# Shaping a nanobody against a salmonid Ig-like domain

An arginine sits between a valine and a lysine on a strand near the end of the target, an Ig-like domain-containing protein from Salmoninae. Its side chain can form salt bridges, donate hydrogen bonds and offer a long flank for packing. What should a nanobody bring to such a surface?

Target sequence: GEPSMELLLVPNEELSGSGTQKLMCSGRGFNPQIKWLSGSNQRSAADNERRMREDGHVAVTSHITVTQQEWNEGKDFICEVIDKDLQKIVRKSTSLCTGSL

Starting nanobody: QVQLVESGGGLVQPGGSLRLSCAASRSLSDFDELGWYRQAPGKERESVASHYPGRPPSYADSVKGRFTISRDNAKNTVYLQMNSLKPEDTAVYYCTTQEYGSEELSWGQGTQVTVSS

All structures and effects on binding here are computed estimates, and none has been tested by experiment. Residues are numbered sequentially along each chain, not by an antibody scheme. Changes are always in the nanobody, and each mutant is compared with the parent, the best design so far.

## 1. What does E103→R do in CDR3?

The starting design has no reliable docked position, so E103 has no known partner. Reversing its charge is predicted to be harmful. The mutant also fails to settle on the target, leaving no contacts to explain the result.

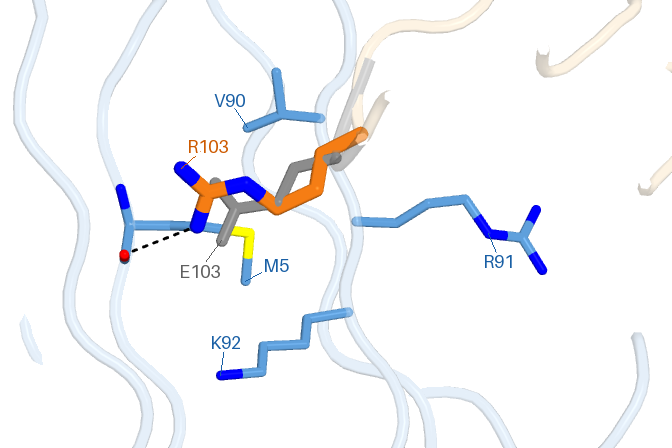
E103→R is shown near target M5, V90, R91 and K92, with the old side chain gray, the new one orange and target residues blue. Here and below, any dashes link polar atoms that lie close in one sampled model; the description keeps to bonds found in a majority of the models.

## 2. What about E103→D?

The same unplaced glutamate now loses one methylene but keeps its charge. Predicted binding is improved, and this mutant becomes the parent. D103 packs against target V90 and K92, forms a salt bridge with K92 and makes a backbone-to-backbone hydrogen bond with R91. The shorter acid probably suits a spot where the two backbones lie close together.

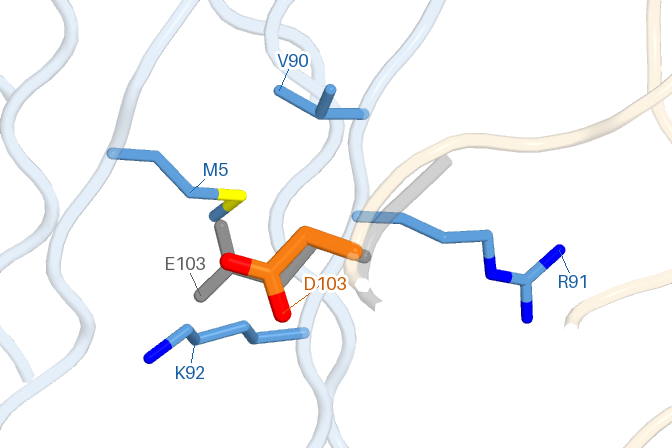
E103→D is shown with target M5, V90, R91 and K92.

## 3. How does D32→Y + G101→N + D103→E compare?

D32 in CDR1 and G101 in CDR3 have no lasting contacts, while D103 holds target V90, R91 and K92. The mutant underperforms in silico and is dropped.

Y32 packs on and hydrogen-bonds to target S93, and N101 finds no partner. E103 keeps the salt bridge and backbone bond but leaves V90. Elsewhere, nanobody E44 and S50 gain contacts with target K84 and S40, while S58 and D61 lose bonds to S40 and N41. The interface seems to shift, and no single change can be blamed.

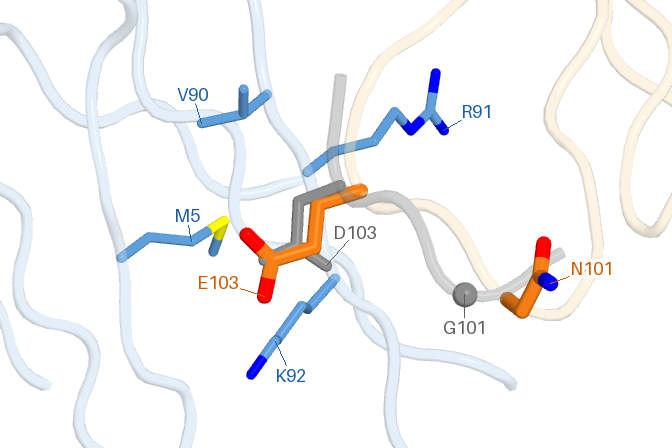
D103→E and G101→N are shown with target M5, V90, R91 and K92.

## 4. What happens with S58→R + Y59→R + D103→R?

In CDR2, S58 rests on target G39 and hydrogen-bonds to S40, and Y59 grazes S40 and N41. D103 pairs with target K92. Predicted binding is sharply reduced, and the mutant has no dependable pose. A positive charge facing K92 is a plausible cause, though the other arginines may contribute.

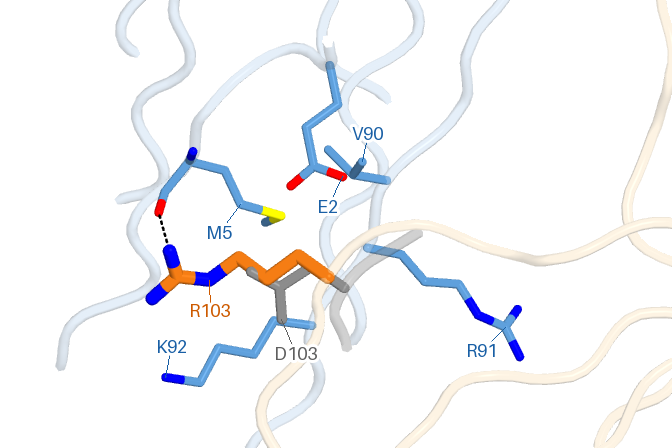
D103→R is shown with target E2, M5, V90, R91 and K92.

## 5. Where does D103→L lead?

Leucine is close in shape to the aspartate that touches target V90 and K92, but it has no charge. The mutant ranks lower and cannot be placed with confidence. Nonpolar packing apparently does not replace the salt bridge, so D103 stays.

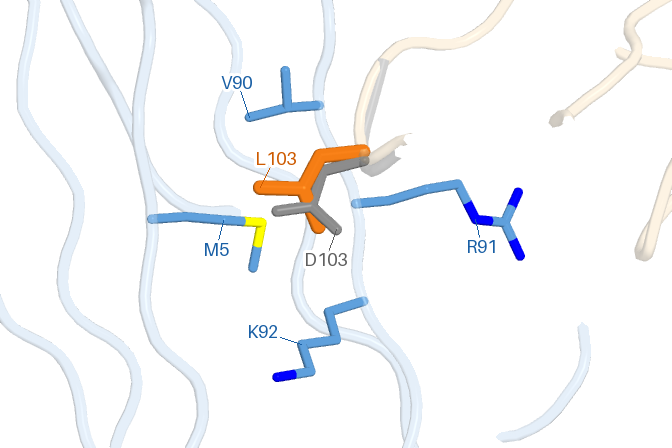
D103→L is shown with target M5, V90, R91 and K92.

## 6. What does Y52→L + P53→S do in CDR2?

Y52 hydrogen-bonds to target R91, and P53 has no regular partner. The pair is predicted to be helpful, and both changes carry forward.

L52 lies against target D76, S53 stays free, and nanobody R55 gains a hydrogen bond to the backbone of target G74. S58 loses a hydrogen bond to S40, and E104 loses its salt bridge with target K88. A smaller side chain and the removal of proline may together let CDR2 settle toward G74 and D76.

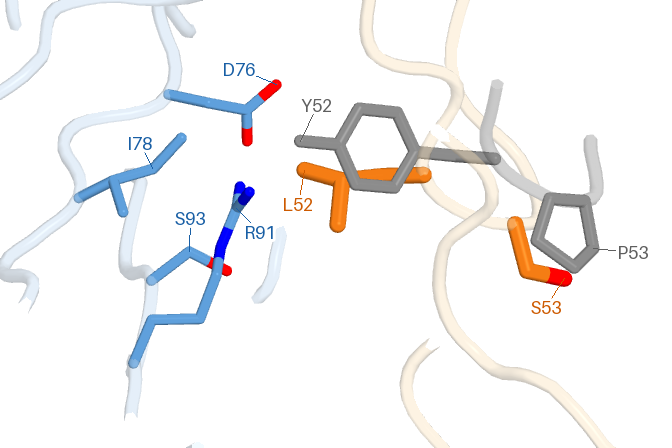
Y52→L and P53→S are shown with target D76, I78, R91 and S93.

## 7. How does S58→T + E99→L + S102→D fare?

S58 touches target G39 and bonds to the backbone of S40, while E99 and S102 in CDR3 make no persistent contacts. This mutant outperforms the parent in silico and replaces it. T58 still rests on G39 and hydrogen-bonds to S40, and neither L99 nor D102 gains a partner. The contacts do not account for the gain.

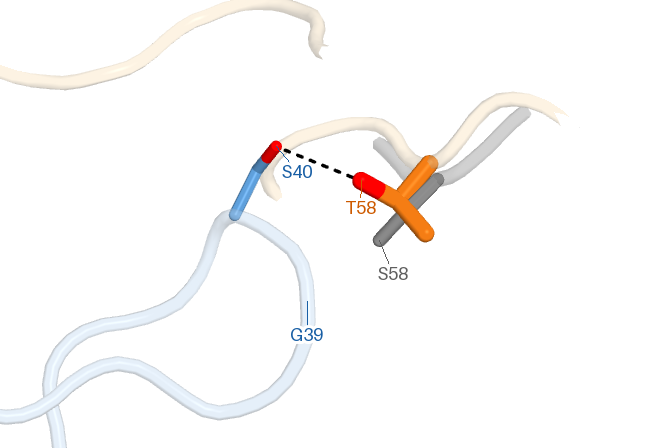
S58→T is shown with target G39 and S40.

## 8. What is the effect of R55→Q?

R55 in CDR2 packs against target D76, forms a salt bridge with it and hydrogen-bonds to the backbone of G74. The change is predicted to be very harmful, and no reliable pose remains. Glutamine can donate hydrogen bonds, but it lacks the charge and reach that probably let arginine hold both partners.

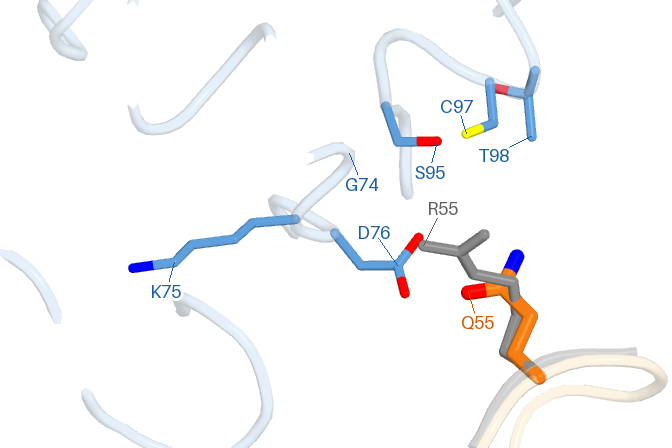
R55→Q is laid onto the parent's pose, with target G74, K75, D76, S95, C97 and T98.

## 9. And T58→S?

T58 sits against target G39 and hydrogen-bonds to S40, and serine removes only its methyl group. Predicted binding is essentially unchanged, so the parent keeps T58. S58 touches G39 and bonds to the S40 backbone. Either small hydroxyl side chain seems to serve, which suggests that mutant 7 owes its gain more to its CDR3 changes.

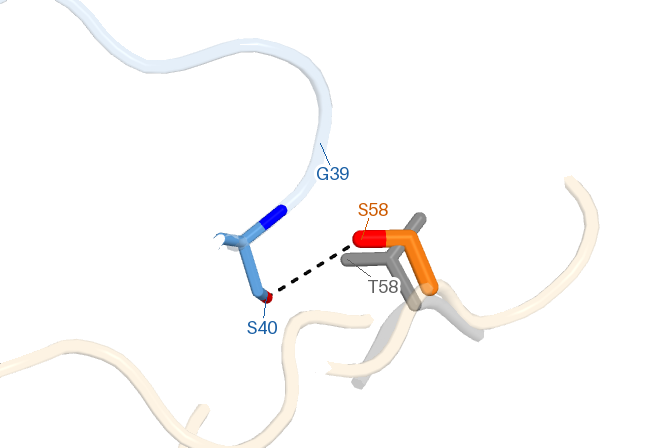
T58→S is shown with target G39 and S40.

## 10. What comes of E33→N + Y100→R?

E33 in CDR1 packs against target R91 and forms a salt bridge with it, while Y100 in CDR3 has no steady partner. The mutant ranks higher and becomes the parent.

N33 only brushes R91 and R100 makes no lasting contact, but nanobody Q98 now packs against R91. Removing the acid may let that arginine settle against Q98, although the two changes cannot be separated. A modelled salt bridge is evidently not always needed.

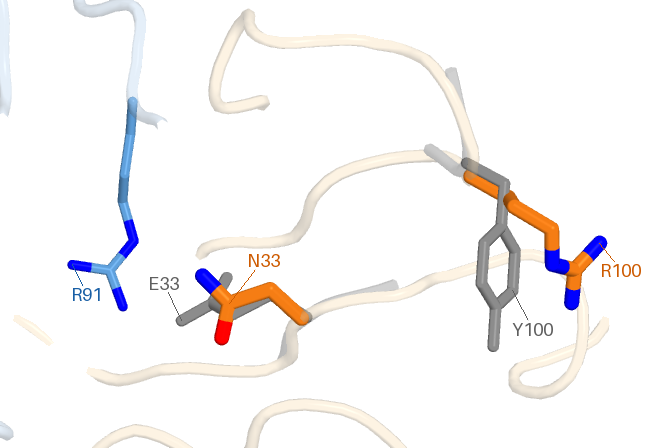
E33→N and Y100→R are shown with target R91.

## 11. What does Y59→V do?

Y59 only skims target S40 and N41. Swapping it for valine is predicted to be harmless but brings no clear gain, so it is not kept. V59 skims the same residues, while nanobody R55 gains packing on D76 and S47 loses a hydrogen bond to S40. The aromatic ring probably contributes little at this edge.

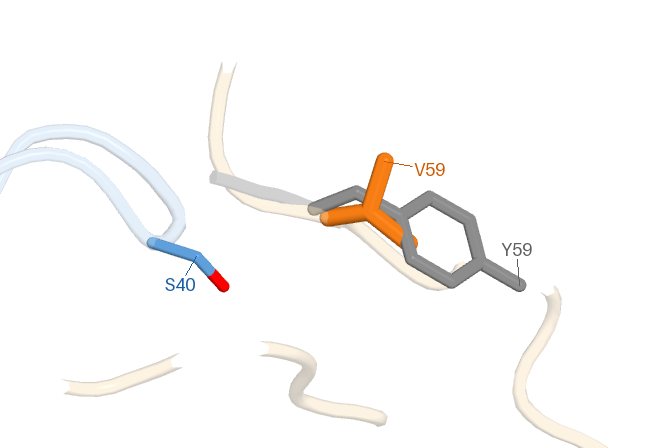
Y59→V is shown with target S40.

## 12. How does S50→P + L52→I + Q98→K compare?

S50 in CDR2 hydrogen-bonds to target R91, and L52 lies against D76. Q98 in CDR3 packs on R91 and bonds to both its side chain and its backbone. The mutant ranks far lower, with no trustworthy pose.

Proline removes a hydroxyl, isoleucine branches nearer the backbone, and lysine brings positive charge toward R91. Any of these could be responsible.

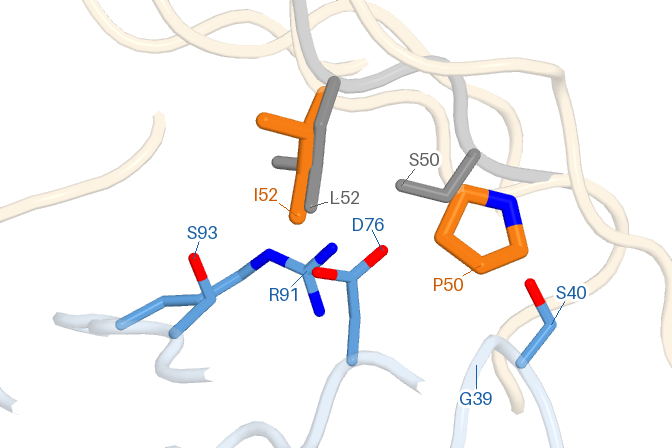
L52→I and S50→P are laid onto the parent's pose, with target G39, S40, D76, R91 and S93.

## 13. What about R55→K + P57→R + Q98→R?

R55 holds target G74 and D76, P57 in CDR2 has no stable contact, and Q98 holds R91. Predicted binding is greatly reduced, and the model cannot place the nanobody reliably. Lysine keeps the charge at 55 but lacks arginine's broad hydrogen-bonding head, and R98 may repel target R91. The individual effects remain unresolved.

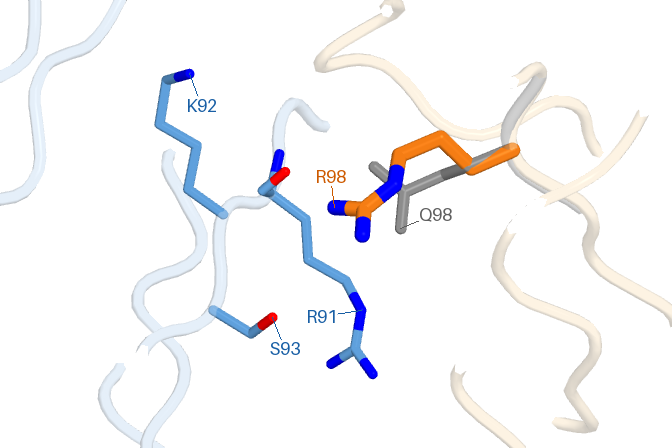
Q98→R is laid onto the parent's pose, with target R91, K92 and S93.

## 14. What happens with T58→L + D103→E?

T58 touches target G39 and bonds to S40 through both backbone and side chain, while D103 engages V90, R91 and K92. The mutant underperforms badly in silico.

L58 keeps the G39 contact but loses both bonds to S40. E103 retains the aspartate's contacts, and Q98 stops packing on R91. The lost bonds are the most visible explanation, but glutamate also appears in the weaker-ranked mutant 3 and may share the blame.

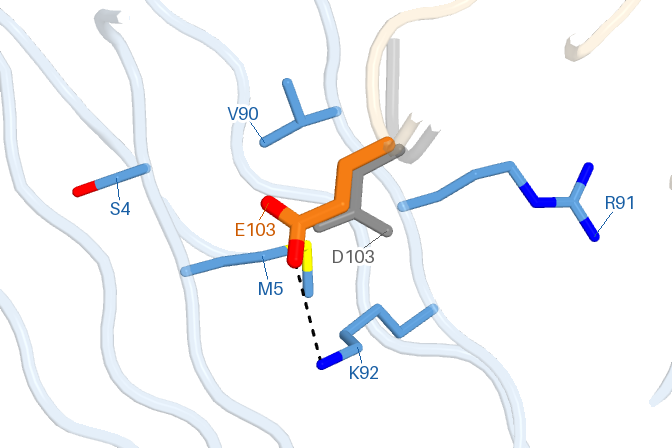
D103→E is shown with target S4, M5, V90, R91 and K92.

## 15. Where does L105→W lead?

L105 in CDR3 packs against target I89 and R91 and makes a backbone-to-backbone hydrogen bond with I89. Tryptophan is predicted to be strongly harmful, leaving the pose uncertain. Its large ring probably cannot fit where leucine does without pushing the paired backbones apart.

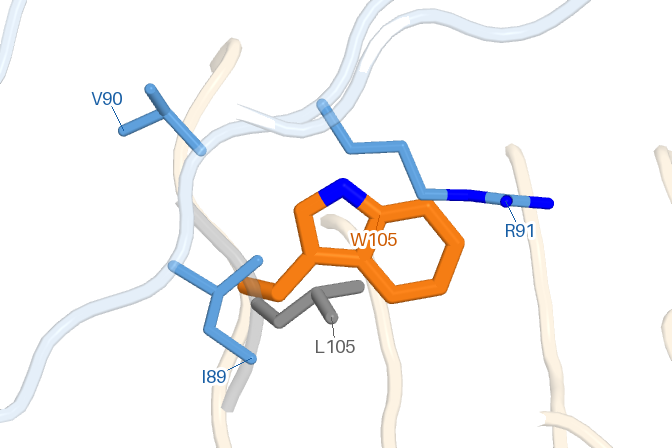
L105→W is laid onto the parent's pose, with target I89, V90 and R91.

## 16. How does R55→E + T58→Y fare?

R55 grips target G74 and D76, and T58 lies against G39 and S40. This mutant ranks far below the parent and has no convincing docked position. E55 would set an acid against D76, and tyrosine may be too bulky beside G39. Either could disrupt the interface.

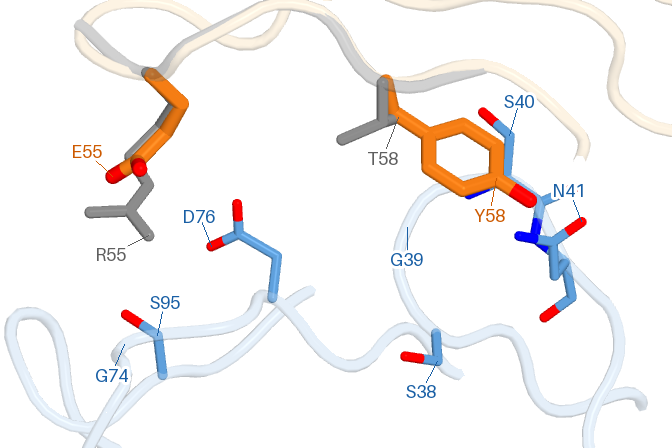
T58→Y and R55→E are laid onto the parent's pose, with target S38, G39, S40, N41, G74, D76 and S95.

## 17. What is the effect of R55→F?

Phenylalanine keeps a large side chain where R55 bonds to target G74 and D76. Predicted binding is severely reduced, with no reliable pose. The ring offers neither a positive charge nor a hydrogen-bond donor, so size alone appears insufficient.

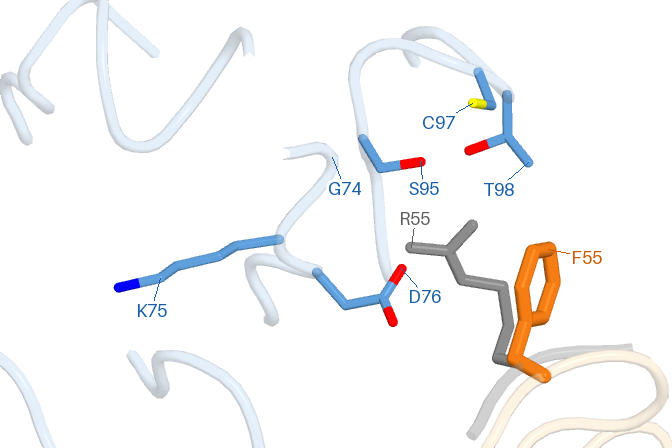
R55→F is laid onto the parent's pose, with target G74, K75, D76, S95, C97 and T98.

## 18. What comes of R55→N + D103→Y?

R55 and D103 form salt bridges with target D76 and K92, respectively. The pair of changes is predicted to be very harmful. N55 hardly reaches D76, and Y103 keeps the R91 backbone bond and K92 packing but loses V90 and the salt bridge. Q98 also stops packing on R91. Losing both charge pairs probably explains much of the drop.

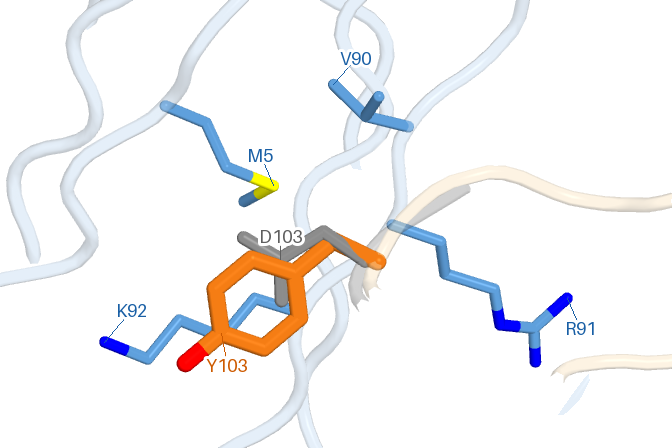
D103→Y is shown with target M5, V90, R91 and K92.

## 19. What does Q98→L do?

Q98 packs against target R91 and hydrogen-bonds to its side chain and backbone. The mutant ranks much lower and lacks a dependable pose. Leucine has similar bulk but no amide, which suggests that the hydrogen bonds matter more than packing alone.

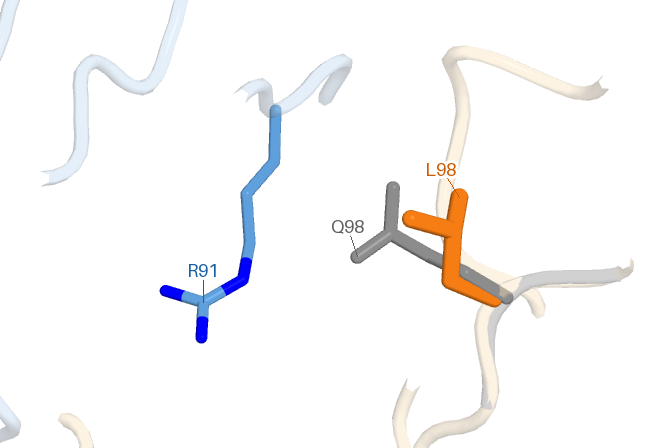
Q98→L is laid onto the parent's pose, with target R91.

## Which design ranks highest?

Mutant 10 is the best overall, carrying E33→N + Y52→L + P53→S + S58→T + E99→L + Y100→R + S102→D + E103→D. It ranks far above the starting design, and its interface is predicted with confidence.

Final nanobody: QVQLVESGGGLVQPGGSLRLSCAASRSLSDFDNLGWYRQAPGKERESVASHLSGRPPTYADSVKGRFTISRDNAKNTVYLQMNSLKPEDTAVYYCTTQLRGDDELSWGQGTQVTVSS

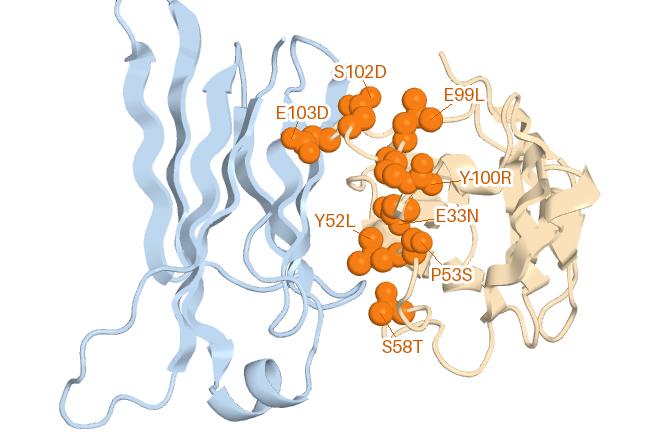
The final complex shows the target in pale blue and the nanobody in pale orange, with side chains that differ from the start as orange spheres.

## What does this target want from a binder?

The predictions favor a CDR3 that runs along the target strand from I89 to K92 and pairs with its backbone. They prefer a short acid at nanobody position 103 for K92, a moderate aliphatic side chain at 105 against I89 and R91, and glutamine's amide at 98 for R91, which S50 also hydrogen-bonds.

In CDR2 they favor arginine at 55, reaching both target D76 and the G74 backbone, with L52 alongside. Serine or threonine suits position 58 beside G39 and S40, while 59 tolerates valine. Framework contacts complete the modelled interface, although no mutant tests them: Y37 with target E80, R45 with K35, S47 with S40, D61 with N41 and W107 with I89.

The predictions argue against replacing R55 or Q98, removing or reversing the charge at 103, and putting tryptophan at 105. Lengthening D103 to glutamate also looks unfavorable. So does bulk at 58, though it appears only alongside other changes.